# A minibinder against a ferritin/DPS domain-containing protein from Methanobrevibacter sp.

The target, a ferritin/DPS domain-containing protein or possibly one domain of it: MRISDATYKQMNNLATLCFDANAIFDNLAYNLDYHYYNRIGKIVHLNIAHIMPEWADLITDQMLLLGGRPTRGAIGEYQEDIKDLKDIFYKILETMFNIRKNCSELIETADLNEDDEVRIFGEDFLKLINPFIKQSEEWLNAIEIMSANDLNIHIEEYTNFITK

The starting binder, 88 residues long: MSEEERQAQRLLRELSSVANRALDEAGDAAFDLLEGVFYFRFPFRRGLPVEEVREFVRELLARAGRDPSLADVHAQFEALFQEYLASQ

Predicted structure:
């Protein structure tokens, strides 16, 4: 393969984190719907959770292009009933932070190993992550100043990647 | 929550928003500030003493002031902190 072993391992780990995030966000979407935050739950399910496998596909496609065979790592079981919107939004943002940190580590590893095609890929991938961090932080700020029910009713007004 | 606590929480939200808006231009340097504010604010630290908030913000200003790539962020942090102090 045209990827160093260290960079390959980091790419495979990043793809696994995206599949893990899909599982996290699906569980959060189930909780949102179950607790009658259906407008927020729809966005989390369709516009956040569903995007995670697409991010994983970008990574695995790049690995295949460079002659590396992707493998699926273990992901967590996410069964907790999280009811508080602040805790739900905290979990979304924390998960996005973890993906971004691992993407930055991939860029650093690729740079150190002269895997320039992966370094460029990683830099482009950060640009996909940043809007979701911005969105999640905005939701977390909004729940500090308005009720959960009011935020559910008005969530589209606080959702940049939908209104644009 | 007291009015002093509300004002401190508002300051932290505003600093978080500044760091967040800088992600595209200042990259990991802005991200490190955003992550710092996130872990200071959230759910482990309900009812933060106002003096601890002020100490944290001074440290955040010092970190932003040491990095030339954060000059705009540092200026915005300073303006927000001075506005907060004037309201006390």
């Amino acid at each position: 393969m045209r990827i160093s072993d260290a960079t390959y391992k980091q790419m495979n780990n990043l793809a696994t984190l995206c599949f893990d995030a899909n599982a996290i966000f699906d569980n959060l979407a189930y909780n949102l719907d179950y607790h009658y935050y259906n407008r927020i739950g729809k966005i989390v399910h369709l516009n956040i959770a569903h995007i995670m496998p697409e991010w994983a596909d970008l990574i695995t496609d790049q690995m295949l292009l460079l002659g590396g065979r992707p493998t699926r790592g273990a992901i967590g079981e996410y069964q907790e009933d999280i009811k508080d919107l602040k805790d739900i939004f905290y979990k979304i943002l924390e998960t996005m932070f973890n993906i971004r940190k691992n993407c930055s580590e991939l860029i650093e590893t690729a740079d150190l190993n002269e895997d320039d095609e992966v370094r460029i890929f990683g830099e482009d991938f950060l640009k996909l992550i940043n809007p979701f961090i911005k969105q999640s932080e905005e939701w977390l700020n909004a729940i500090e100043i308005m009720s959960a029910n009011d935020l559910n009713i008005h969530i589209e007004e606080y959702t940049n990647f939908i209104t644009k | 929550m007291s009015e002093e606590e509300r004002q401190a929480q508002r300051l932290l939200r505003e600093l978080s928003s500044v760091a967040n808006r800088a992600l595209d231009e200042a990259g990991d340097a802005a991200f490190d500030l955003l992550e710092g504010v996130f872990y200071f604010r959230f759910p482990f630290r309900r009812g933060l003493p106002v003096e601890e908030v002020r100490e944290f913000v001074r440290e955040l200003l010092a970190r932003a002031g040491r990095d030339p790539s954060l000059a705009d962020v540092h200026a915005q942090f300073e303006a927000l902190f001075q506005e907060y102090l004037a309201s006390q």

The site was a helical surface of the target. Tyr90, Leu93, Phe97, Ile133 and Leu140 formed a hydrophobic patch, bordered by charged and polar residues including Glu94, Arg100, Lys101, Lys134, Glu137 and Glu144. The binder covered it with its first two helices and the loop after helix 2.

All structures and binding outcomes here were computed, and none was measured. Each design was made from, and compared with, the best one so far, called the reference.

## Helix 2 and the loop that follows it

The first design, with methionine in place of the binder's Arg41 and aspartate in place of Pro43, was predicted to bind far more weakly than the starting binder. Arg41 had made a hydrogen bond to the target's Asn141 and a salt bridge with Glu144, while Pro43, just past helix 2, had rested against the target's Tyr90. The variant could not be placed reliably on the target, so its contacts were unknown. Methionine cannot form a salt bridge, and aspartate lacks the ring that stiffens a loop, so either change could have been responsible. Neither was kept.

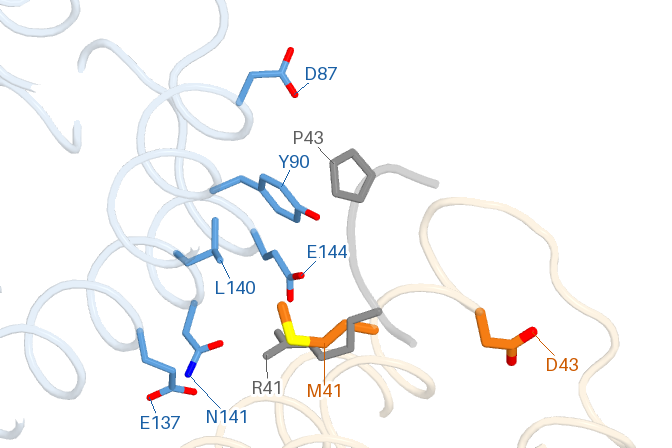
Methionine in place of Arg41 and aspartate in place of Pro43, overlaid on the reference pose near the target's Tyr90, Asn141 and Glu144, with old side chains gray, new ones orange and target residues blue. These views use one predicted model apiece and draw its polar contacts as dashes; a bond that most other predictions lack is treated as absent in the text.

Histidine in place of the binder's Glu35, together with tyrosine in place of Phe44, was predicted to weaken binding, and the reference stayed. Glu35 on helix 2 had formed a salt bridge with the target's Lys101, whereas His35 lay against Phe97 instead. In the loop, Phe44 had only grazed the target's Tyr90, and Tyr44 found no lasting contact. The lost charge pair was a plausible cause, although the histidine was never tested alone.

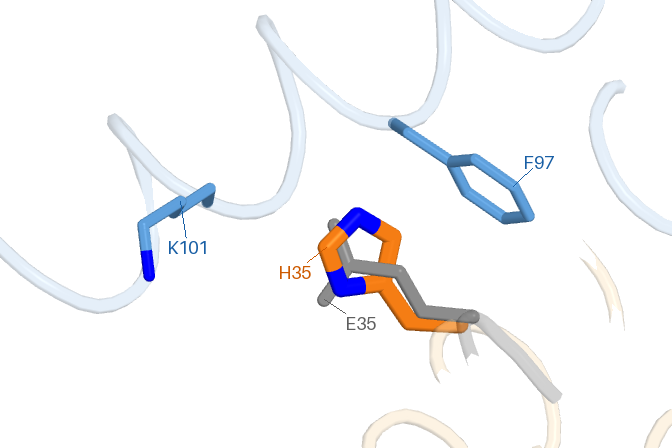
Histidine in place of Glu35, shown with the target's Phe97 and Lys101.

Putting isoleucine in place of both Pro43 and Phe44 in the binder's loop was predicted to be severely damaging. Proline had sat against the target's Tyr90 and phenylalanine had brushed it, but the variant gave no trustworthy complex. Isoleucine is hydrophobic too, so greasiness alone was apparently not enough. Two side chains that branch close to the backbone may have favored a different loop shape. Both changes were dropped.

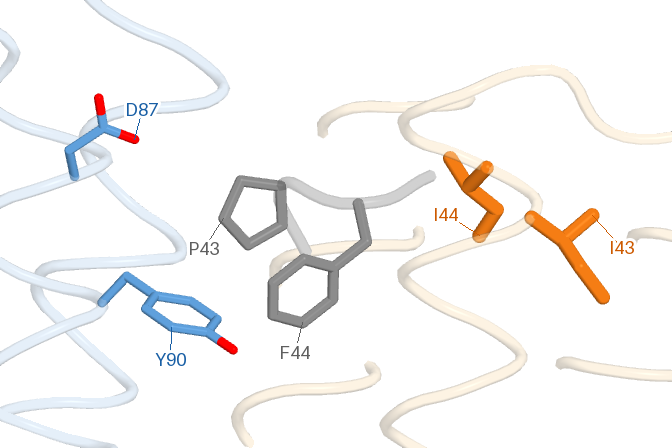
Isoleucine in place of Pro43 and Phe44, overlaid on the reference pose beside the target's Asp87 and Tyr90.

## The central contacts of both helices

A single change on helix 1, aspartate in place of the binder's Asn20, was predicted to make binding much weaker and was discarded. Asn20 had nestled against the target's Lys134 and Glu137 and formed a hydrogen bond to the glutamate. No dependable pose emerged with Asp20. The two side chains are almost the same shape, which pointed to chemistry as the cause. An amide can donate a hydrogen bond to a carboxylate, while a second carboxylate would normally repel it.

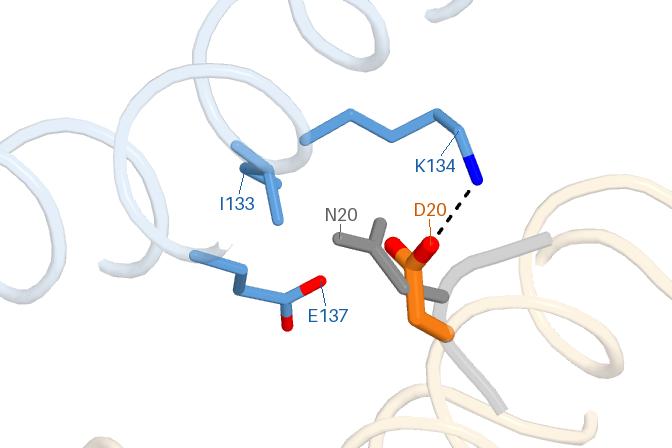
Aspartate in place of Asn20, shown with the target's Ile133, Lys134 and Glu137.

With lysine in place of the binder's Glu35 and arginine in place of Phe38, predicted binding fell sharply, and neither change was retained. Phe38 had reached from helix 2 into the middle of the hydrophobic patch, among the target's Tyr90, Leu93, Phe97 and Leu140, and also touched Glu94. Glu35 had paired with the target's Lys101. The variant's position was too uncertain to read new contacts from it. Arg38 would presumably have buried a charge in nonpolar surroundings, and Lys35 would have faced another lysine, but their effects could not be separated.

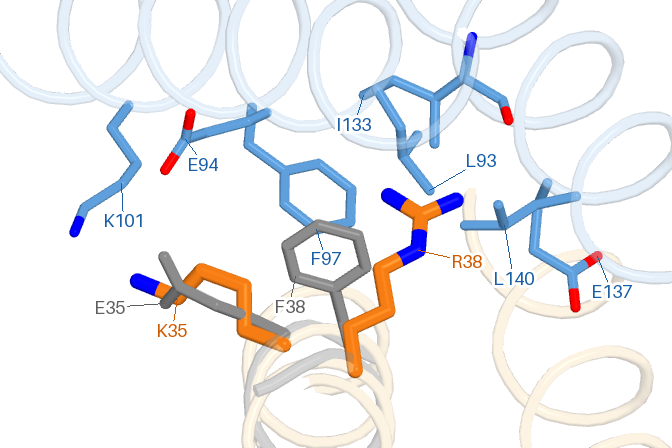
Arginine in place of Phe38 and lysine in place of Glu35, overlaid on the reference pose near the target's Leu93, Phe97, Lys101 and Leu140.

On helix 1, methionine in place of the binder's Arg13 plus tyrosine in place of Leu23 was predicted to be highly damaging. Arg13 had lain along the target's Asn141 and formed a salt bridge with Glu144, and Leu23 had fitted against Ile133 and Lys134. No convincing binding mode was found for the variant. Methionine removed the charge, and tyrosine may have been too bulky for the leucine's space. Either could account for the result, and the reference stood.

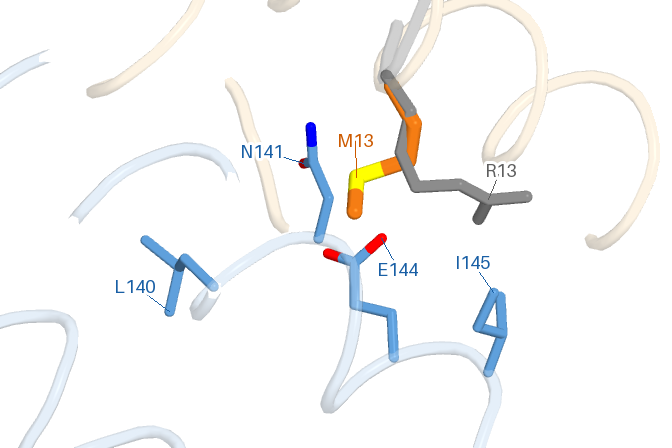
Methionine in place of Arg13, overlaid on the reference pose near the target's Asn141, Glu144 and Ile145.

The design carrying asparagine in place of the binder's Leu23 and isoleucine in place of Pro43 was predicted to bind far more weakly. It did not settle into a credible complex and was set aside. Asparagine would be a poor substitute for leucine against the target's Ile133 and the hydrocarbon stem of Lys134. However, Ile43 again replaced the proline next to the target's Tyr90, as in an earlier weakened design, so the loss could not be pinned on position 23.

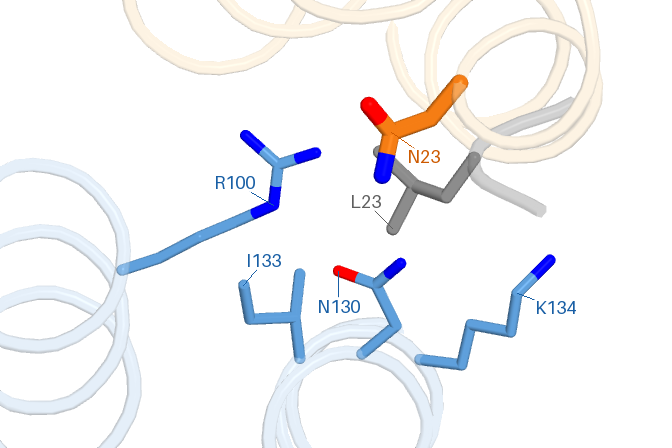
Asparagine in place of Leu23, shown with the target's Asn130, Ile133 and Lys134.

## The turn between the helices and the edges of the site

Alanine in place of the binder's Gly27 was predicted to be very damaging and was not adopted. This glycine sat in the turn between helices 1 and 2, only skimming the target's Arg100, and the alanine variant had no reliable pose. So faint a contact did not explain the size of the effect. Glycine can take backbone angles that other residues resist and leaves room in tight spaces, so the added methyl group may have strained the turn or crowded the target.

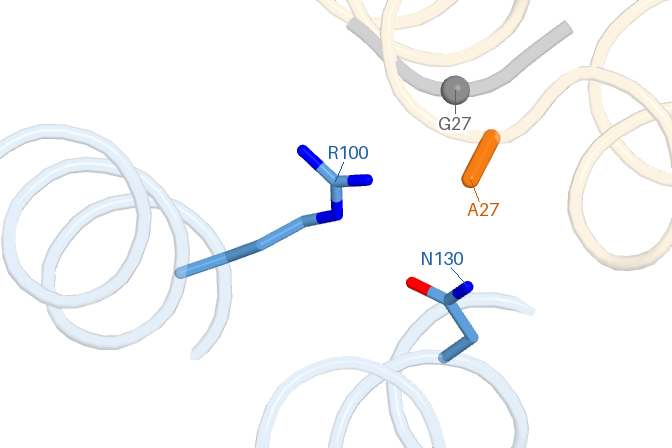
Alanine in place of Gly27, shown with the target's Arg100 and Asn130.

For glutamine in place of the binder's Asp24, combined with methionine in place of Arg46, the prediction was much weaker binding. Asp24 on helix 1 had made a hydrogen bond to the target's Asn130 and a salt bridge with Lys134. Arg46, in the loop after helix 2, had only lightly touched the target's Asp84 and Lys86. Both changes removed a charge, but with the variant's placement unresolved, this design could not show which mattered. Neither went forward.

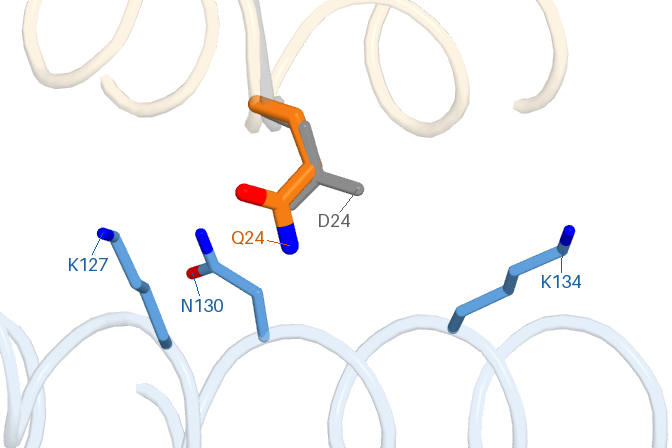
Glutamine in place of Asp24, shown with the target's Lys127, Asn130 and Lys134.

Serine in place of the binder's Phe44 was predicted to be tolerated, with binding about unchanged, and the reference stayed as it was. The slight touch between this loop residue and the target's Tyr90 disappeared, while the binder's Glu35 gained a contact with the target's Phe97. The aromatic ring at position 44 therefore seemed dispensable. That suggested, without proving it, that histidine at position 35 had been the costlier partner of the earlier Tyr44.

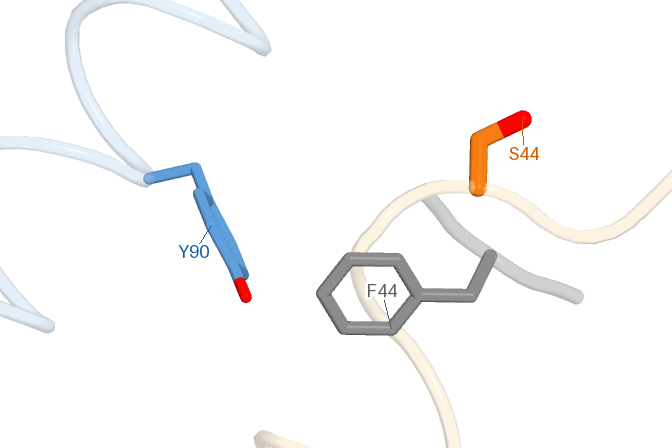
Serine in place of Phe44, shown with the target's Tyr90.

Tested alone, methionine in place of the binder's Arg46 was predicted to weaken binding greatly and was rejected. The arginine's marginal contact with the target's Asp84 and Lys86 did little to explain this, and the variant yielded no dependable complex. Its charge may have mattered at longer range, or it may have supported the loop's shape. Since Met46 was enough to cause a large loss, the earlier pairing said little about glutamine at position 24.

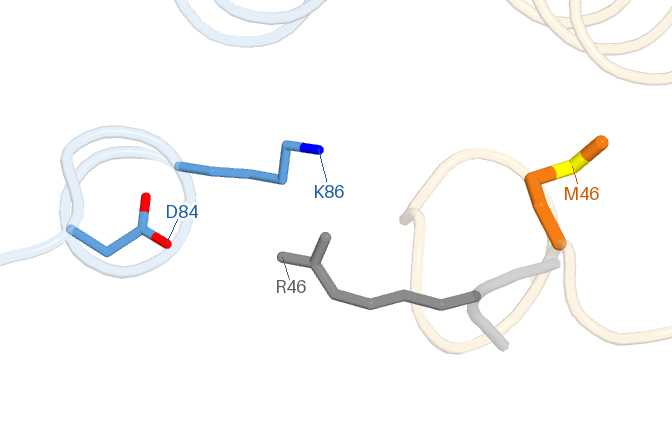
Methionine in place of Arg46, overlaid on the reference pose beside the target's Asp84 and Lys86.

## Around the target's glutamates and Tyr90

Glutamate in place of the binder's Ser16, on helix 1, was predicted to be strongly damaging, and the serine was kept. Its small hydroxyl group had formed a hydrogen bond to the target's Glu137. With Glu16, the binder could not be positioned with any certainty. A longer, negative side chain probably both crowded and repelled that glutamate, echoing the result with Asp20 one helical turn away.

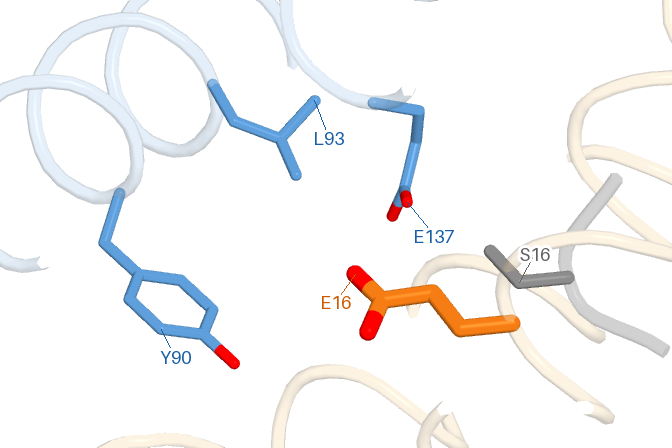
Glutamate in place of Ser16, shown with the target's Tyr90, Leu93 and Glu137.

Arginine in place of the binder's Phe42, along with histidine in place of Arg45, was predicted to bind more tightly, and this design became the reference. At the end of helix 2, Phe42 had touched the target's Tyr90 and Leu140, and Arg42 kept only the tyrosine contact. Position 45 in the loop had no persistent contact before or after. These contacts did not explain the gain. Arginine can lie flat against an aromatic ring while offering a charge to nearby acids, which may have helped, but neither change was tested separately.

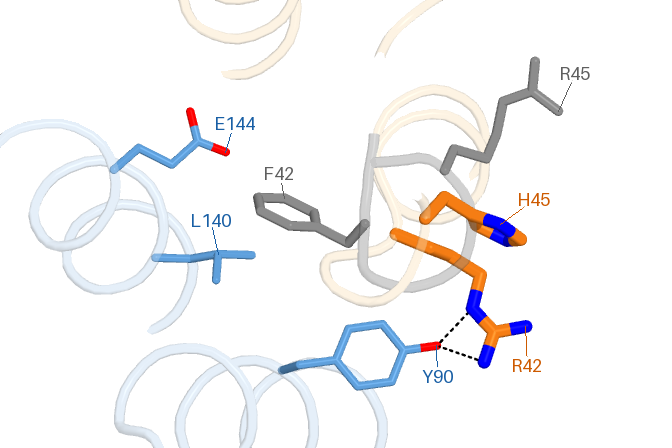
Arginine in place of Phe42 and histidine in place of Arg45, shown with the target's Tyr90, Leu140 and Glu144.

On helix 1, arginine in place of the binder's Gln9 was predicted to be advantageous, and it joined Arg42 and His45 in the new reference. Gln9 had made no consistent contact, whereas Arg9 just reached the target's Glu144. The backbone of the binder's Ser17 also gained a hydrogen bond to the target's Glu137. Extra positive charge near this acidic edge may have helped seat the helix, although Arg9 formed no clear salt bridge.

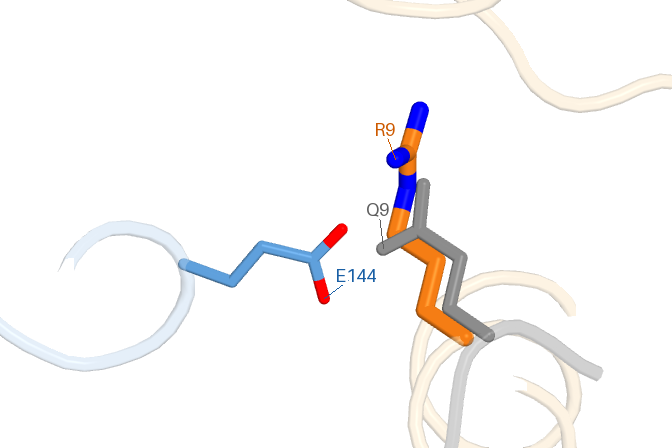
Arginine in place of Gln9, shown with the target's Glu144.

Lysine in place of the binder's Arg13, with tyrosine in place of Arg42, was predicted to bind far more weakly than this reference, which was retained. Arg13 had touched the target's Asn141 and formed a salt bridge with Glu144, but Lys13 kept only the Asn141 contact. In this reference, Arg42 had both leaned on the target's Tyr90 and formed a salt bridge with Glu94. Tyr42 kept the former contact and reached Leu140, but lost the bridge.

Hydrogen bonds also vanished from the binder's Ser17, Asn20 and Tyr39 to the target's Asn141, Lys134 backbone and Glu94, respectively. Lysine's shorter reach and tyrosine's lack of charge may together have loosened both helices, though the share of each was unknown.

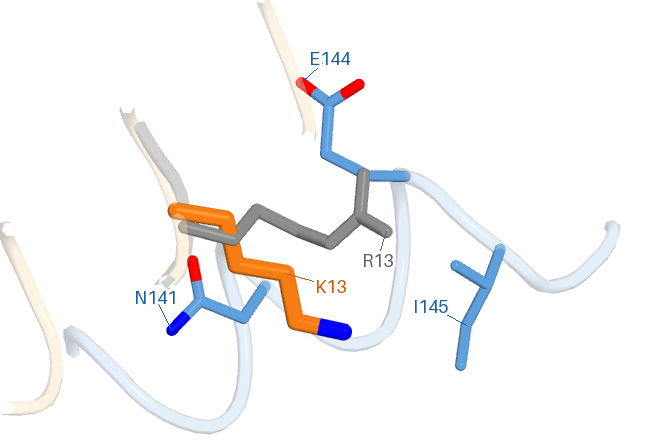
Lysine in place of Arg13, shown with the target's Asn141, Glu144 and Ile145.

## The interface as a whole

The best design had arginine in place of Gln9, arginine in place of Phe42 and histidine in place of Arg45. It was predicted to bind far more tightly than the starting binder, with a confidently modelled interface in which His45 now rested against the target's Lys86 and Tyr90.

Its sequence: MSEEERQARRLLRELSSVANRALDEAGDAAFDLLEGVFYFRRPFHRGLPVEEVREFVRELLARAGRDPSLADVHAQFEALFQEYLASQ

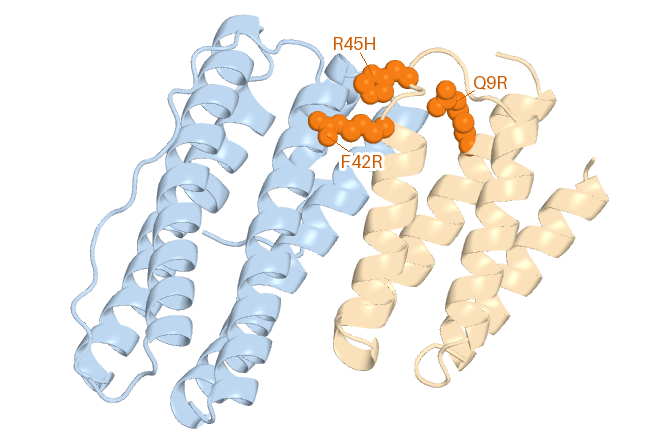
The whole final complex, with the target pale blue, the binder pale orange and the side chains that differ from the start shown as orange spheres.

The predictions favored a hydrophobic center surrounded by well-matched polar groups. The binder's Phe31, Leu34 and Phe38 covered the patch around the target's Phe97, and Leu23 met Ile133. The binder's acidic Asp24, Asp28 and Glu35 paired with the target's Lys134, Arg100 and Lys101. Arginines at binder positions 13 and 41 engaged the target's Glu144, with Arg9 nearby, while Arg42 engaged Glu94. Much of this rested on modelled contacts and paired changes, so individual contributions remained uncertain.

The single changes gave the clearest guidance. The predictions favored arginine at binder position 9, small neutral hydrogen-bond donors at 16 and 20, glycine at 27 and arginine at 46, while position 44 tolerated serine. They argued most directly against placing an acid opposite the target's Glu137, enlarging the turn glycine or neutralizing Arg46. Less decisively, they argued against replacing Pro43, putting a charge at position 38 or giving up the salt bridges around the rim.